Biochemist: The target is the CBS domain-containing protein from Methanobacterium; the sequence may be one domain of it.
Target sequence: MDVKEIMIEGVETIDEDENLEIALKKSTEEGEGGSLIVEHDGEVVGIITTWDVLEEIGNDRNLKDIKVQDAMETHLVTIHTDDTIEHAAKEMVDHGIWRLPVEEAGQIVGIVSATDILVNRIRKIM
Starting binder: LREMLLNLRKRNRILMSMLREYVEELAEGMSEEEAKEFVEALEKMNKVSAGKIERALAVVDANN

Structure prediction before any mutation:
Amino acid sequence: MDVKEIMIEGVETIDEDENLEIALKKSTEEGEGGSLIVEHDGEVVGIITTWDVLEEIGNDRNLKDIKVQDAMETHLVTIHTDDTIEHAAKEMVDHGIWRLPVEEAGQIVGIVSATDILVNRIRKIM
Amino acid sequence: LREMLLNLRKRNRILMSMLREYVEELAEGMSEEEAKEFVEALEKMNKVSAGKIERALAVVDANN
């Protein structure tokens, strides 16, 4: 089973100069806590998740005072639409990450998560 | 904010339940060692995420 069969197509983006209050709103807008691709001048520079924002809330920080660039993950590990979901799971374990941006033709076209892999394995059994 | 955190808590608990119930089914297409690593890593990540949710809720409640 290839990543493209289970990935969420499309990506939400945010500029690295925006604040974490905006990041929180955007990351939850399309159904729940997800990931945002962080950009600067139209170029991808990182990824930020709802979990990154929750860390700052737990530290009693004012989200309006924290820029996305100060909380984002710059270790961007990607996977290809034609890669297997087993390969995606291995990359997740190896890098300690649970969502991978999916590339095709030099562009990020979606996101696959550990939850997506789990859900699709369960659905196949049923 | 608080409502969002409560929704995340609910979803995180559901994910943990799914992991524990379906761990063997995740192993299909992987070696036994790879599947075990994936499940253990997901469980660890889920526990860390639950901790982040609870800390955030405690701060929100204390600031109200």
Everything discussed here, structures and outcomes alike, is computed by a structure prediction model, and no experiment has checked it. Trial 1 is R11->E + N12->L, two neighbors on the binder's helix 1. How does the pair fare against the start?

Structural biologist: It is predicted to boost binding by a large margin, so it becomes the incumbent. The binder's N12 had only grazed the target's W98 neighbor W51, while L12 now rests against W98. That is a plausible gain, since a greasy side chain suits a large aromatic one. E11 is harder to explain: its side chain hydrogen-bonds to the backbone of the target's E32, yet its negative charge lies close to that residue's own. The two swaps came together, so neither earns the credit alone.

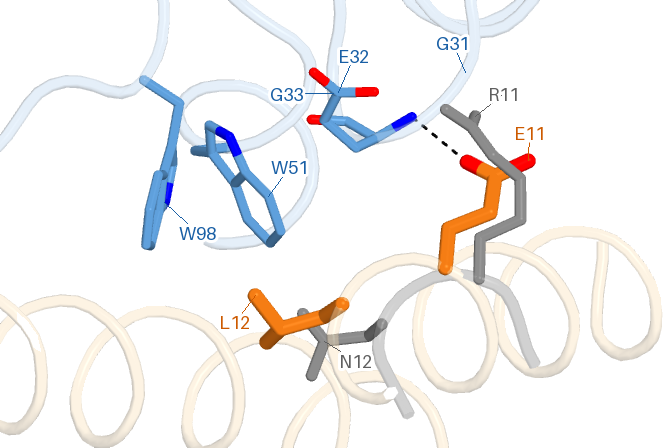
Trial 1, R11->E + N12->L: old side chains in gray, new ones in orange, and target residues G31, E32, G33, W51 and W98 in blue. Here and below, any dashes link polar atoms that lie close in one sampled model; the text goes by what most predictions agree on, which may be fewer bonds.

Biochemist: Trial 2 stays on helix 1 with M4->R + L19->R + E25->D. What happens?

Structural biologist: This version is expected to be a weaker binder, and the incumbent stays. R4 keeps contact with the target's L24 and adds a hydrogen bond to T28. L19, however, had been packed against L118, and R19 finds no lasting partner. D25 also loses what E25 had, a backbone hydrogen bond to R121 and contact with I125. Putting a charge where a greasy residue met L118 probably hurts, though the three swaps can't be separated.

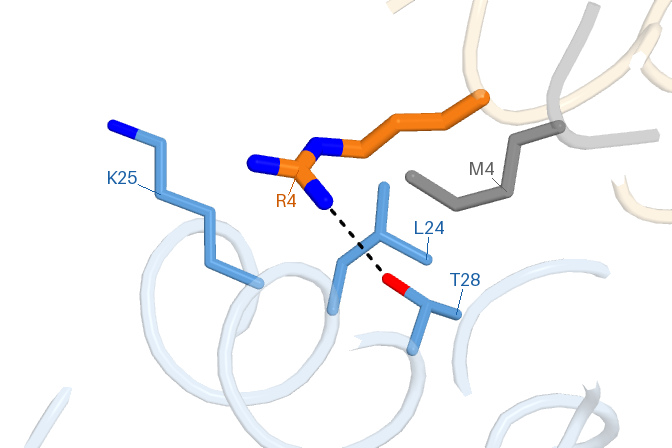
Trial 2, M4->R, with target residues L24, K25 and T28.

Biochemist: Trial 3 pairs L15->I on helix 1 with A56->G on helix 2. Both are modest changes in size. Do they matter?

Structural biologist: They do: the pair scores below the incumbent, which is kept. L15 touches the target's W98 and T115, and I15 holds only W98. A56 leans on I57, whereas G56, with no side chain to offer, hardly reaches it. Lost contact area is the likely reason, shared between the two positions.

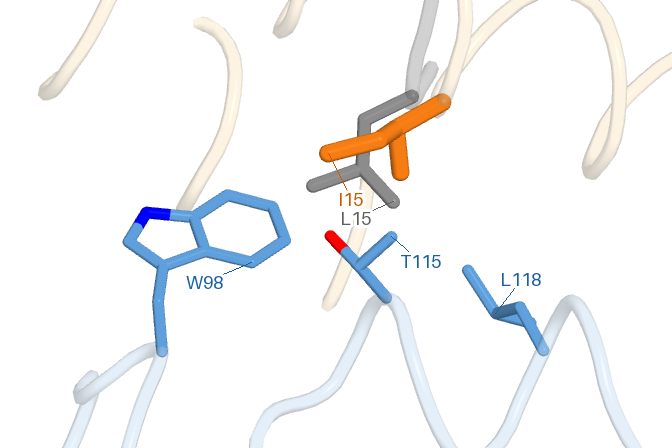
Trial 3, L15->I, with target residues W98, T115 and L118.

Biochemist: Trial 4 is E11->T + A41->L + M45->L, the last two on helix 2. Does extra bulk at 41 make up for a shorter side chain at 45?

Structural biologist: No. Binding is predicted to diminish sharply, and the incumbent stands. L41 meets the target's V93 just as A41 did. M45 had reached M92, V93, G96, I97 and W98, but L45 keeps only G96 and W98. T11 still touches E32 without the hydrogen bond E11 made. The shorter reach at 45 may be a large part of the loss, but this trial can't isolate it.

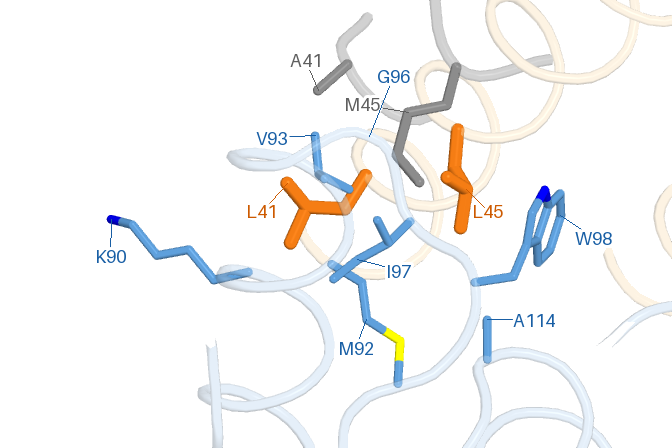
Trial 4, A41->L and M45->L, with target residues K90, M92, V93, G96, I97, W98 and A114.

Biochemist: Trial 5 is M18->Q on helix 1 with I53->R on helix 2. What becomes of those two sites?

Structural biologist: The double swap scores far below the incumbent, which is retained. The model no longer settles on a trustworthy placement of the binder, so there are no new contacts to compare. In the incumbent, M18 packs against the target's L118 and I53 against W51. Polar or charged groups are a poor match for such greasy partners, which may be why the predicted complex falters.

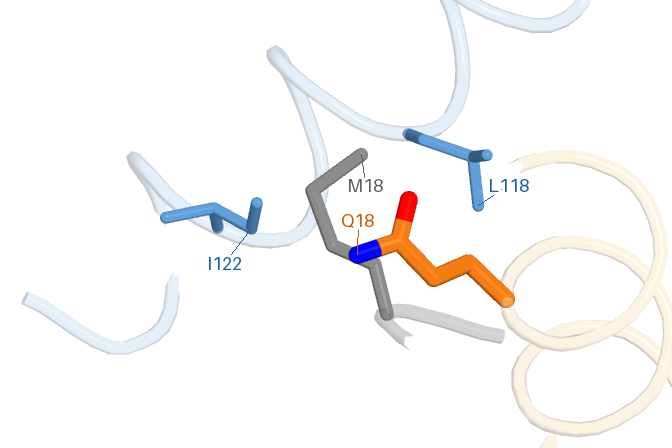
Trial 5, M18->Q, with target residues L118 and I122.

Biochemist: Trial 6 is E11->Y + K52->I + V59->R, spanning both helices. R59 would sit near the target's D60. Does the opposite charge help?

Structural biologist: Not by this prediction: the design is expected to be a much weaker binder, and the incumbent remains. Again the binder's placement is too uncertain to read contacts from. What is at stake is E11's hydrogen bond to the backbone of E32 and V59's packing on G58 and D60; K52 had only grazed W51, L54 and E55. Nothing here shows which swap does the damage.

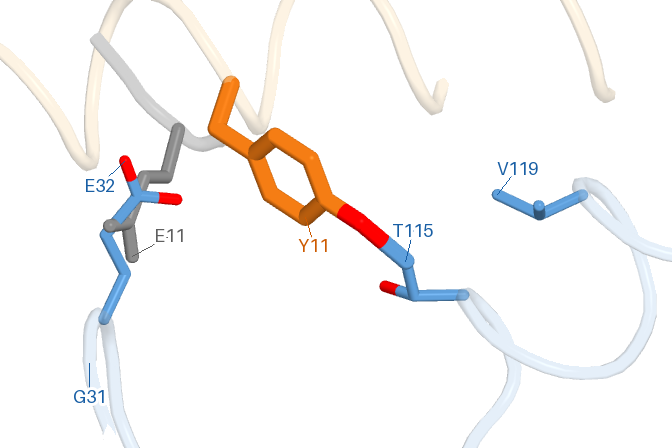
Trial 6, E11->Y, with target residues G31, E32, T115 and V119.

Biochemist: Trial 7 is E11->R + L12->F + S49->E. It restores the original R11 beside a larger aromatic residue, and puts a negative charge on helix 2. Where does it land?

Structural biologist: It scores below the incumbent, so nothing carries forward. The charges do pair up, R11 with the target's E32 and E49 with R99. But F12 turns from W98 to W51, and E49 gives up S49's hydrogen bond to W98. The new salt bridges apparently don't repay the contacts lost around W98.

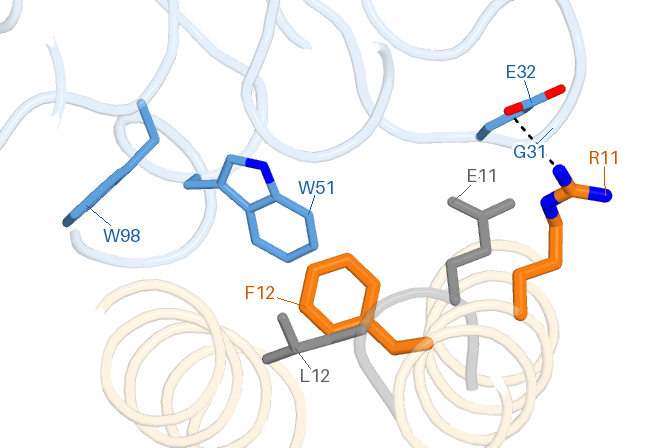
Trial 7, E11->R and L12->F, with target residues G31, E32, W51 and W98.

Biochemist: Trial 8 is Y22->F on helix 1 with F38->L + K47->R on helix 2. Y22 and F22 differ by a single hydroxyl. Is that enough to notice?

Structural biologist: The trio is predicted to boost binding and becomes the incumbent. Y22 had packed on the target's I122; F22 settles among E86, A89, I117, L118 and R121. Losing a polar hydroxyl may suit that mostly greasy site. L38 keeps F38's contact with V93, and residue 47 touches nothing lasting before or after. M16 and L19 also gain W98, so F22 can't claim all the benefit.

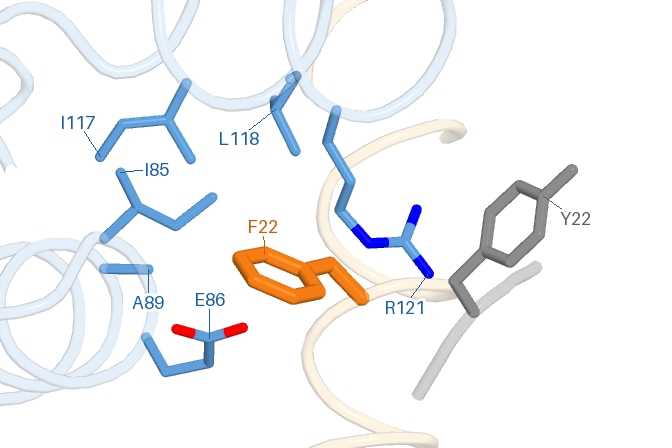
Trial 8, Y22->F, with the old binder laid onto the new pose and target residues I85, E86, A89, I117, L118 and R121.

Biochemist: Trial 9 is E28->Q + N46->D + N63->H. Position 28 is on helix 1, the others on helix 2. Does anything change at the interface?

Structural biologist: Very little, yet the design is expected to be a stronger binder and takes over as the incumbent. Residues 28 and 46 have no steady target contact in either version, and H63 keeps N63's hydrogen bond to the target's D60. The contacts don't explain the gain.

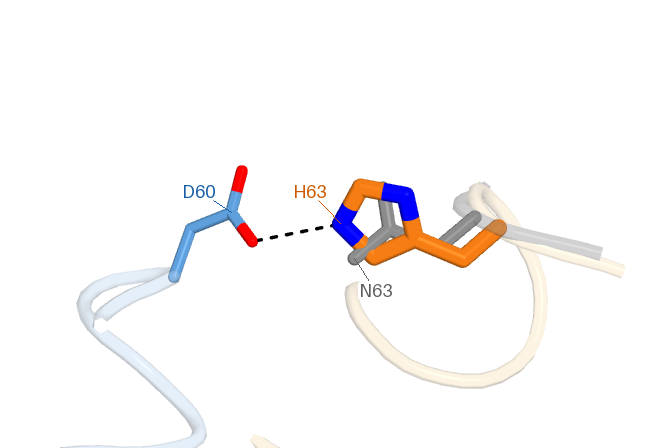
Trial 9, N63->H, with target residue D60.

Biochemist: Trial 10 is L26->I on helix 1 with V39->R on helix 2. One swap only reshapes a greasy side chain; the other introduces a charge. What is the verdict?

Structural biologist: The pair scores above the incumbent and replaces it. I26 packs on the target's E86 as L26 did, and residue 39 makes no steady contact either way, so R39 costs no visible packing. F22 newly reaches I85. That is a small change, and it leaves the source of the improvement uncertain.

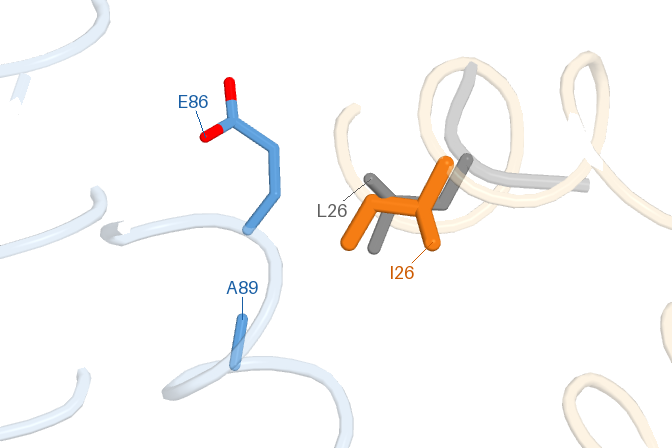
Trial 10, L26->I, with target residues E86 and A89.

Biochemist: Trial 11 returns to 26 with E21->D + I26->T, and adds A41->I on helix 2. Does a smaller, more polar residue work at 26?

Structural biologist: In this company, binding is predicted to diminish greatly, and the incumbent holds. T26 barely meets the target's E86. I41 keeps V93 and gains D94, but elsewhere L19 loses V93, F22 loses I85 and M30 loses K90. Weaker packing at 26 is one likely contributor. D21 drops only a faint touch on R121.

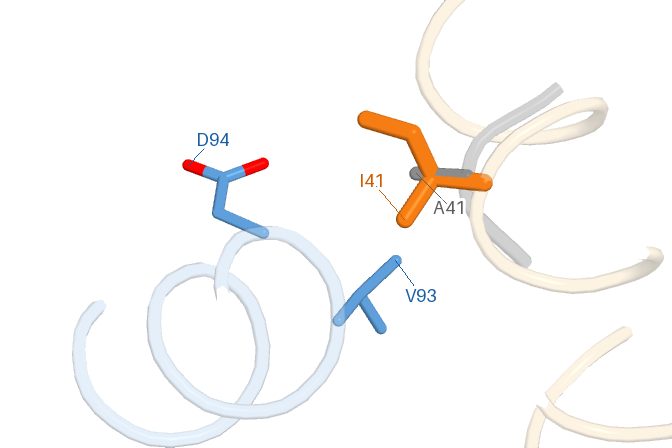
Trial 11, A41->I, with target residues V93 and D94.

Biochemist: Trial 12 is L15->Y + K52->F, one aromatic residue on each helix. Do they find partners?

Structural biologist: They do, but the design is still expected to be a weaker binder, and the incumbent stays. Y15 keeps the target's W98 and T115 and adds L118; F52 keeps W51 and adds E55. Meanwhile R55 loses its salt bridge with E55, and L19 lets go of W98. The added bulk may disturb its neighbors.

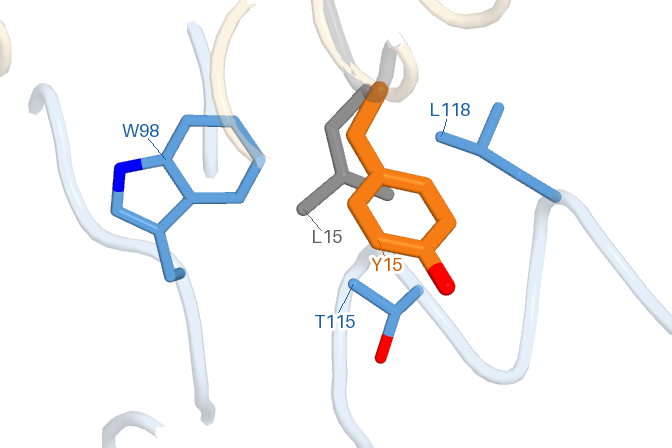
Trial 12, L15->Y, with target residues W98, T115 and L118.

Biochemist: Trial 13 is L5->Q + L8->F, both near the start of helix 1. How do they compare?

Structural biologist: They score below the incumbent, which is unchanged. Q5 still touches the target's L54, though a polar side chain is a poorer match for it. F8 leaves E32 and W51 for T50 and L54. Either change could be responsible.

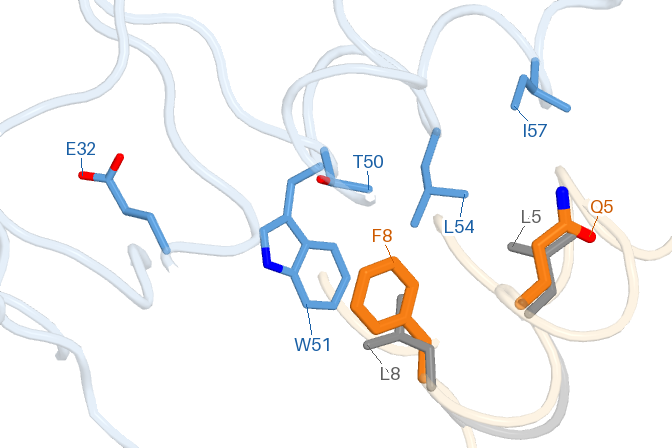
Trial 13, L5->Q and L8->F, with target residues E32, T50, W51, L54 and I57.

Biochemist: Trial 14 is M16->A + L38->N + S49->G. What do these smaller or more polar side chains do?

Structural biologist: Binding is predicted to fall steeply, and the incumbent is kept. A16 scarcely reaches the target's W98, N38 only skims K90 and V93, and G49 loses S49's hydrogen bond to W98 along with most of its contact with W51. All three sites give up packing, which fits the size of the drop without ranking them.

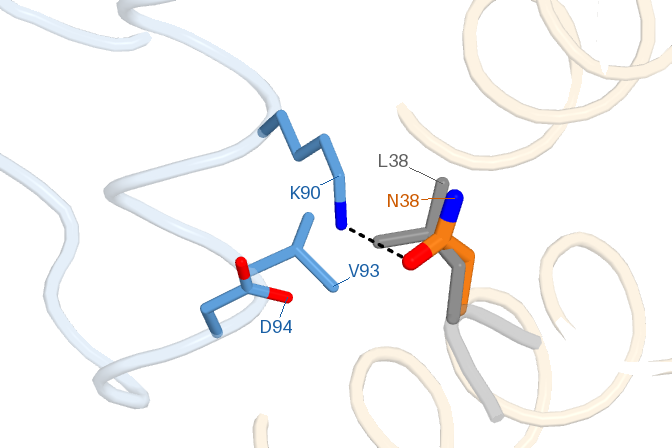
Trial 14, L38->N, with target residues K90, V93 and D94.

Biochemist: Trial 15 is M4->I + L12->I + I53->M, greasy for greasy throughout. Does shape alone matter?

Structural biologist: It seems to, since the trio is expected to be a weaker binder and the incumbent survives. I4 packs on the target's T28, and I12 touches both W51 and W98, so neither looks poor by itself. M53, though, gives up W51 for a faint touch on L54, while L8 loses W51 and L19 loses W98. Poorer packing around the two tryptophans is the likeliest reason.

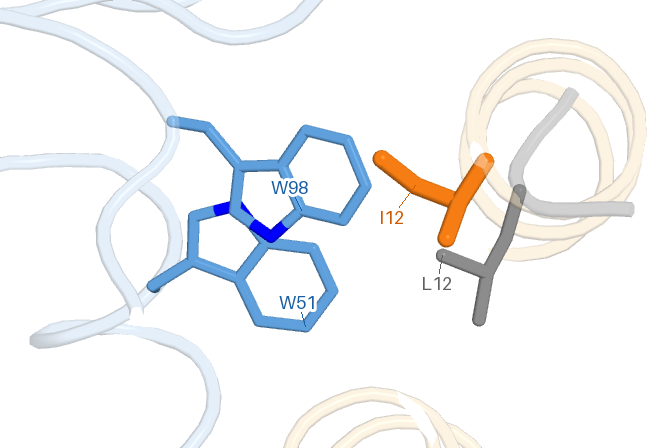
Trial 15, L12->I, with target residues W51 and W98.

Biochemist: Trial 16 is L5->Y + S49->Y + V59->N. Y49 could reach further than S49. Does it?

Structural biologist: It does, yet the design scores far below the incumbent. Y49 packs on the target's W51 and W98 and hydrogen-bonds to the backbone of G96, and Y5 keeps L54. Against that, N59 barely touches G58 and D60, L8 loses W51 and A56 loses I57. The losses may outweigh Y49's gains, but the contacts don't settle it.

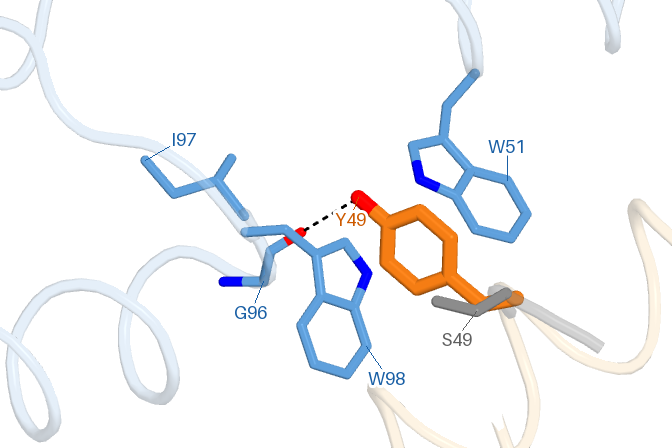
Trial 16, S49->Y, with target residues W51, G96, I97 and W98.

Biochemist: Which design finishes as the overall best?

Structural biologist: The one from trial 10, which is predicted to bind far better than the start.
Final binder: LREMLLNLRKELRILMSMLREFVEEIAQGMSEEEAKELREALEKMDRVSAGKIERALAVVDAHN

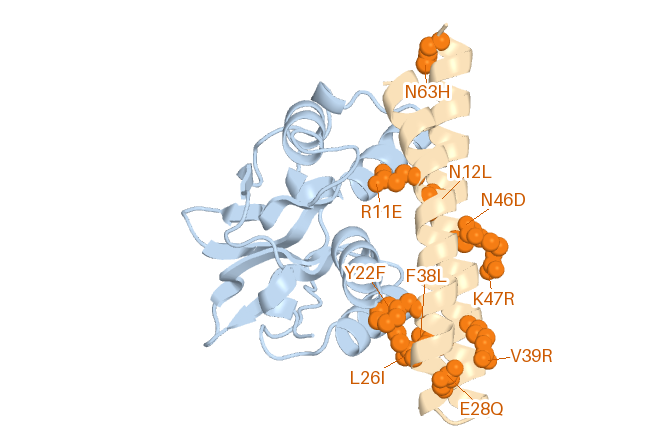
The whole final complex, with the target in pale blue, the binder in pale orange, and the side chains that differ from the start as orange spheres.

Biochemist: So what does this target want from a binder?

Structural biologist: The predictions favor two helices that pack greasy side chains around the target's W98, W51 and V93. On helix 1, L12, L15, M16 and L19 gather at W98, M18 covers L118, V119 and I122, and F22 fills the site lined by I85, A89, I117 and L118. On helix 2, L38, A41, L42 and M45 line V93, with M45 also reaching W98, while I53 packs on W51, A56 on I57 and V59 on G58 and D60.

Biochemist: And how particular are those positions?

Structural biologist: Quite particular, though every trial combined swaps, so no single residue is proven decisive. Leucine is favored at 12 and 15 over the alternatives tried, methionine at 45 over leucine, and isoleucine at 53 over arginine or methionine. Small residues hold up best at 41 and 49: A41 outlasts leucine and isoleucine, and S49, which hydrogen-bonds to W98, outlasts glutamate, glycine and tyrosine. E11 outlasts threonine, tyrosine and arginine despite its closeness to E32, for reasons the contacts leave open.

Biochemist: What should a designer avoid?

Structural biologist: Avoid charged or polar side chains where the binder meets greasy surface, as at 18, 19, 38 and 53, and avoid trimming side chains that pack there, as at 16 and 56. Be wary, too, of counting new contacts as progress: added salt bridges at 11 and 49, and added aromatic residues at 15 and 49, all came in designs predicted to be weaker. What the predictions favor is keeping the packing around W98 and W51 intact.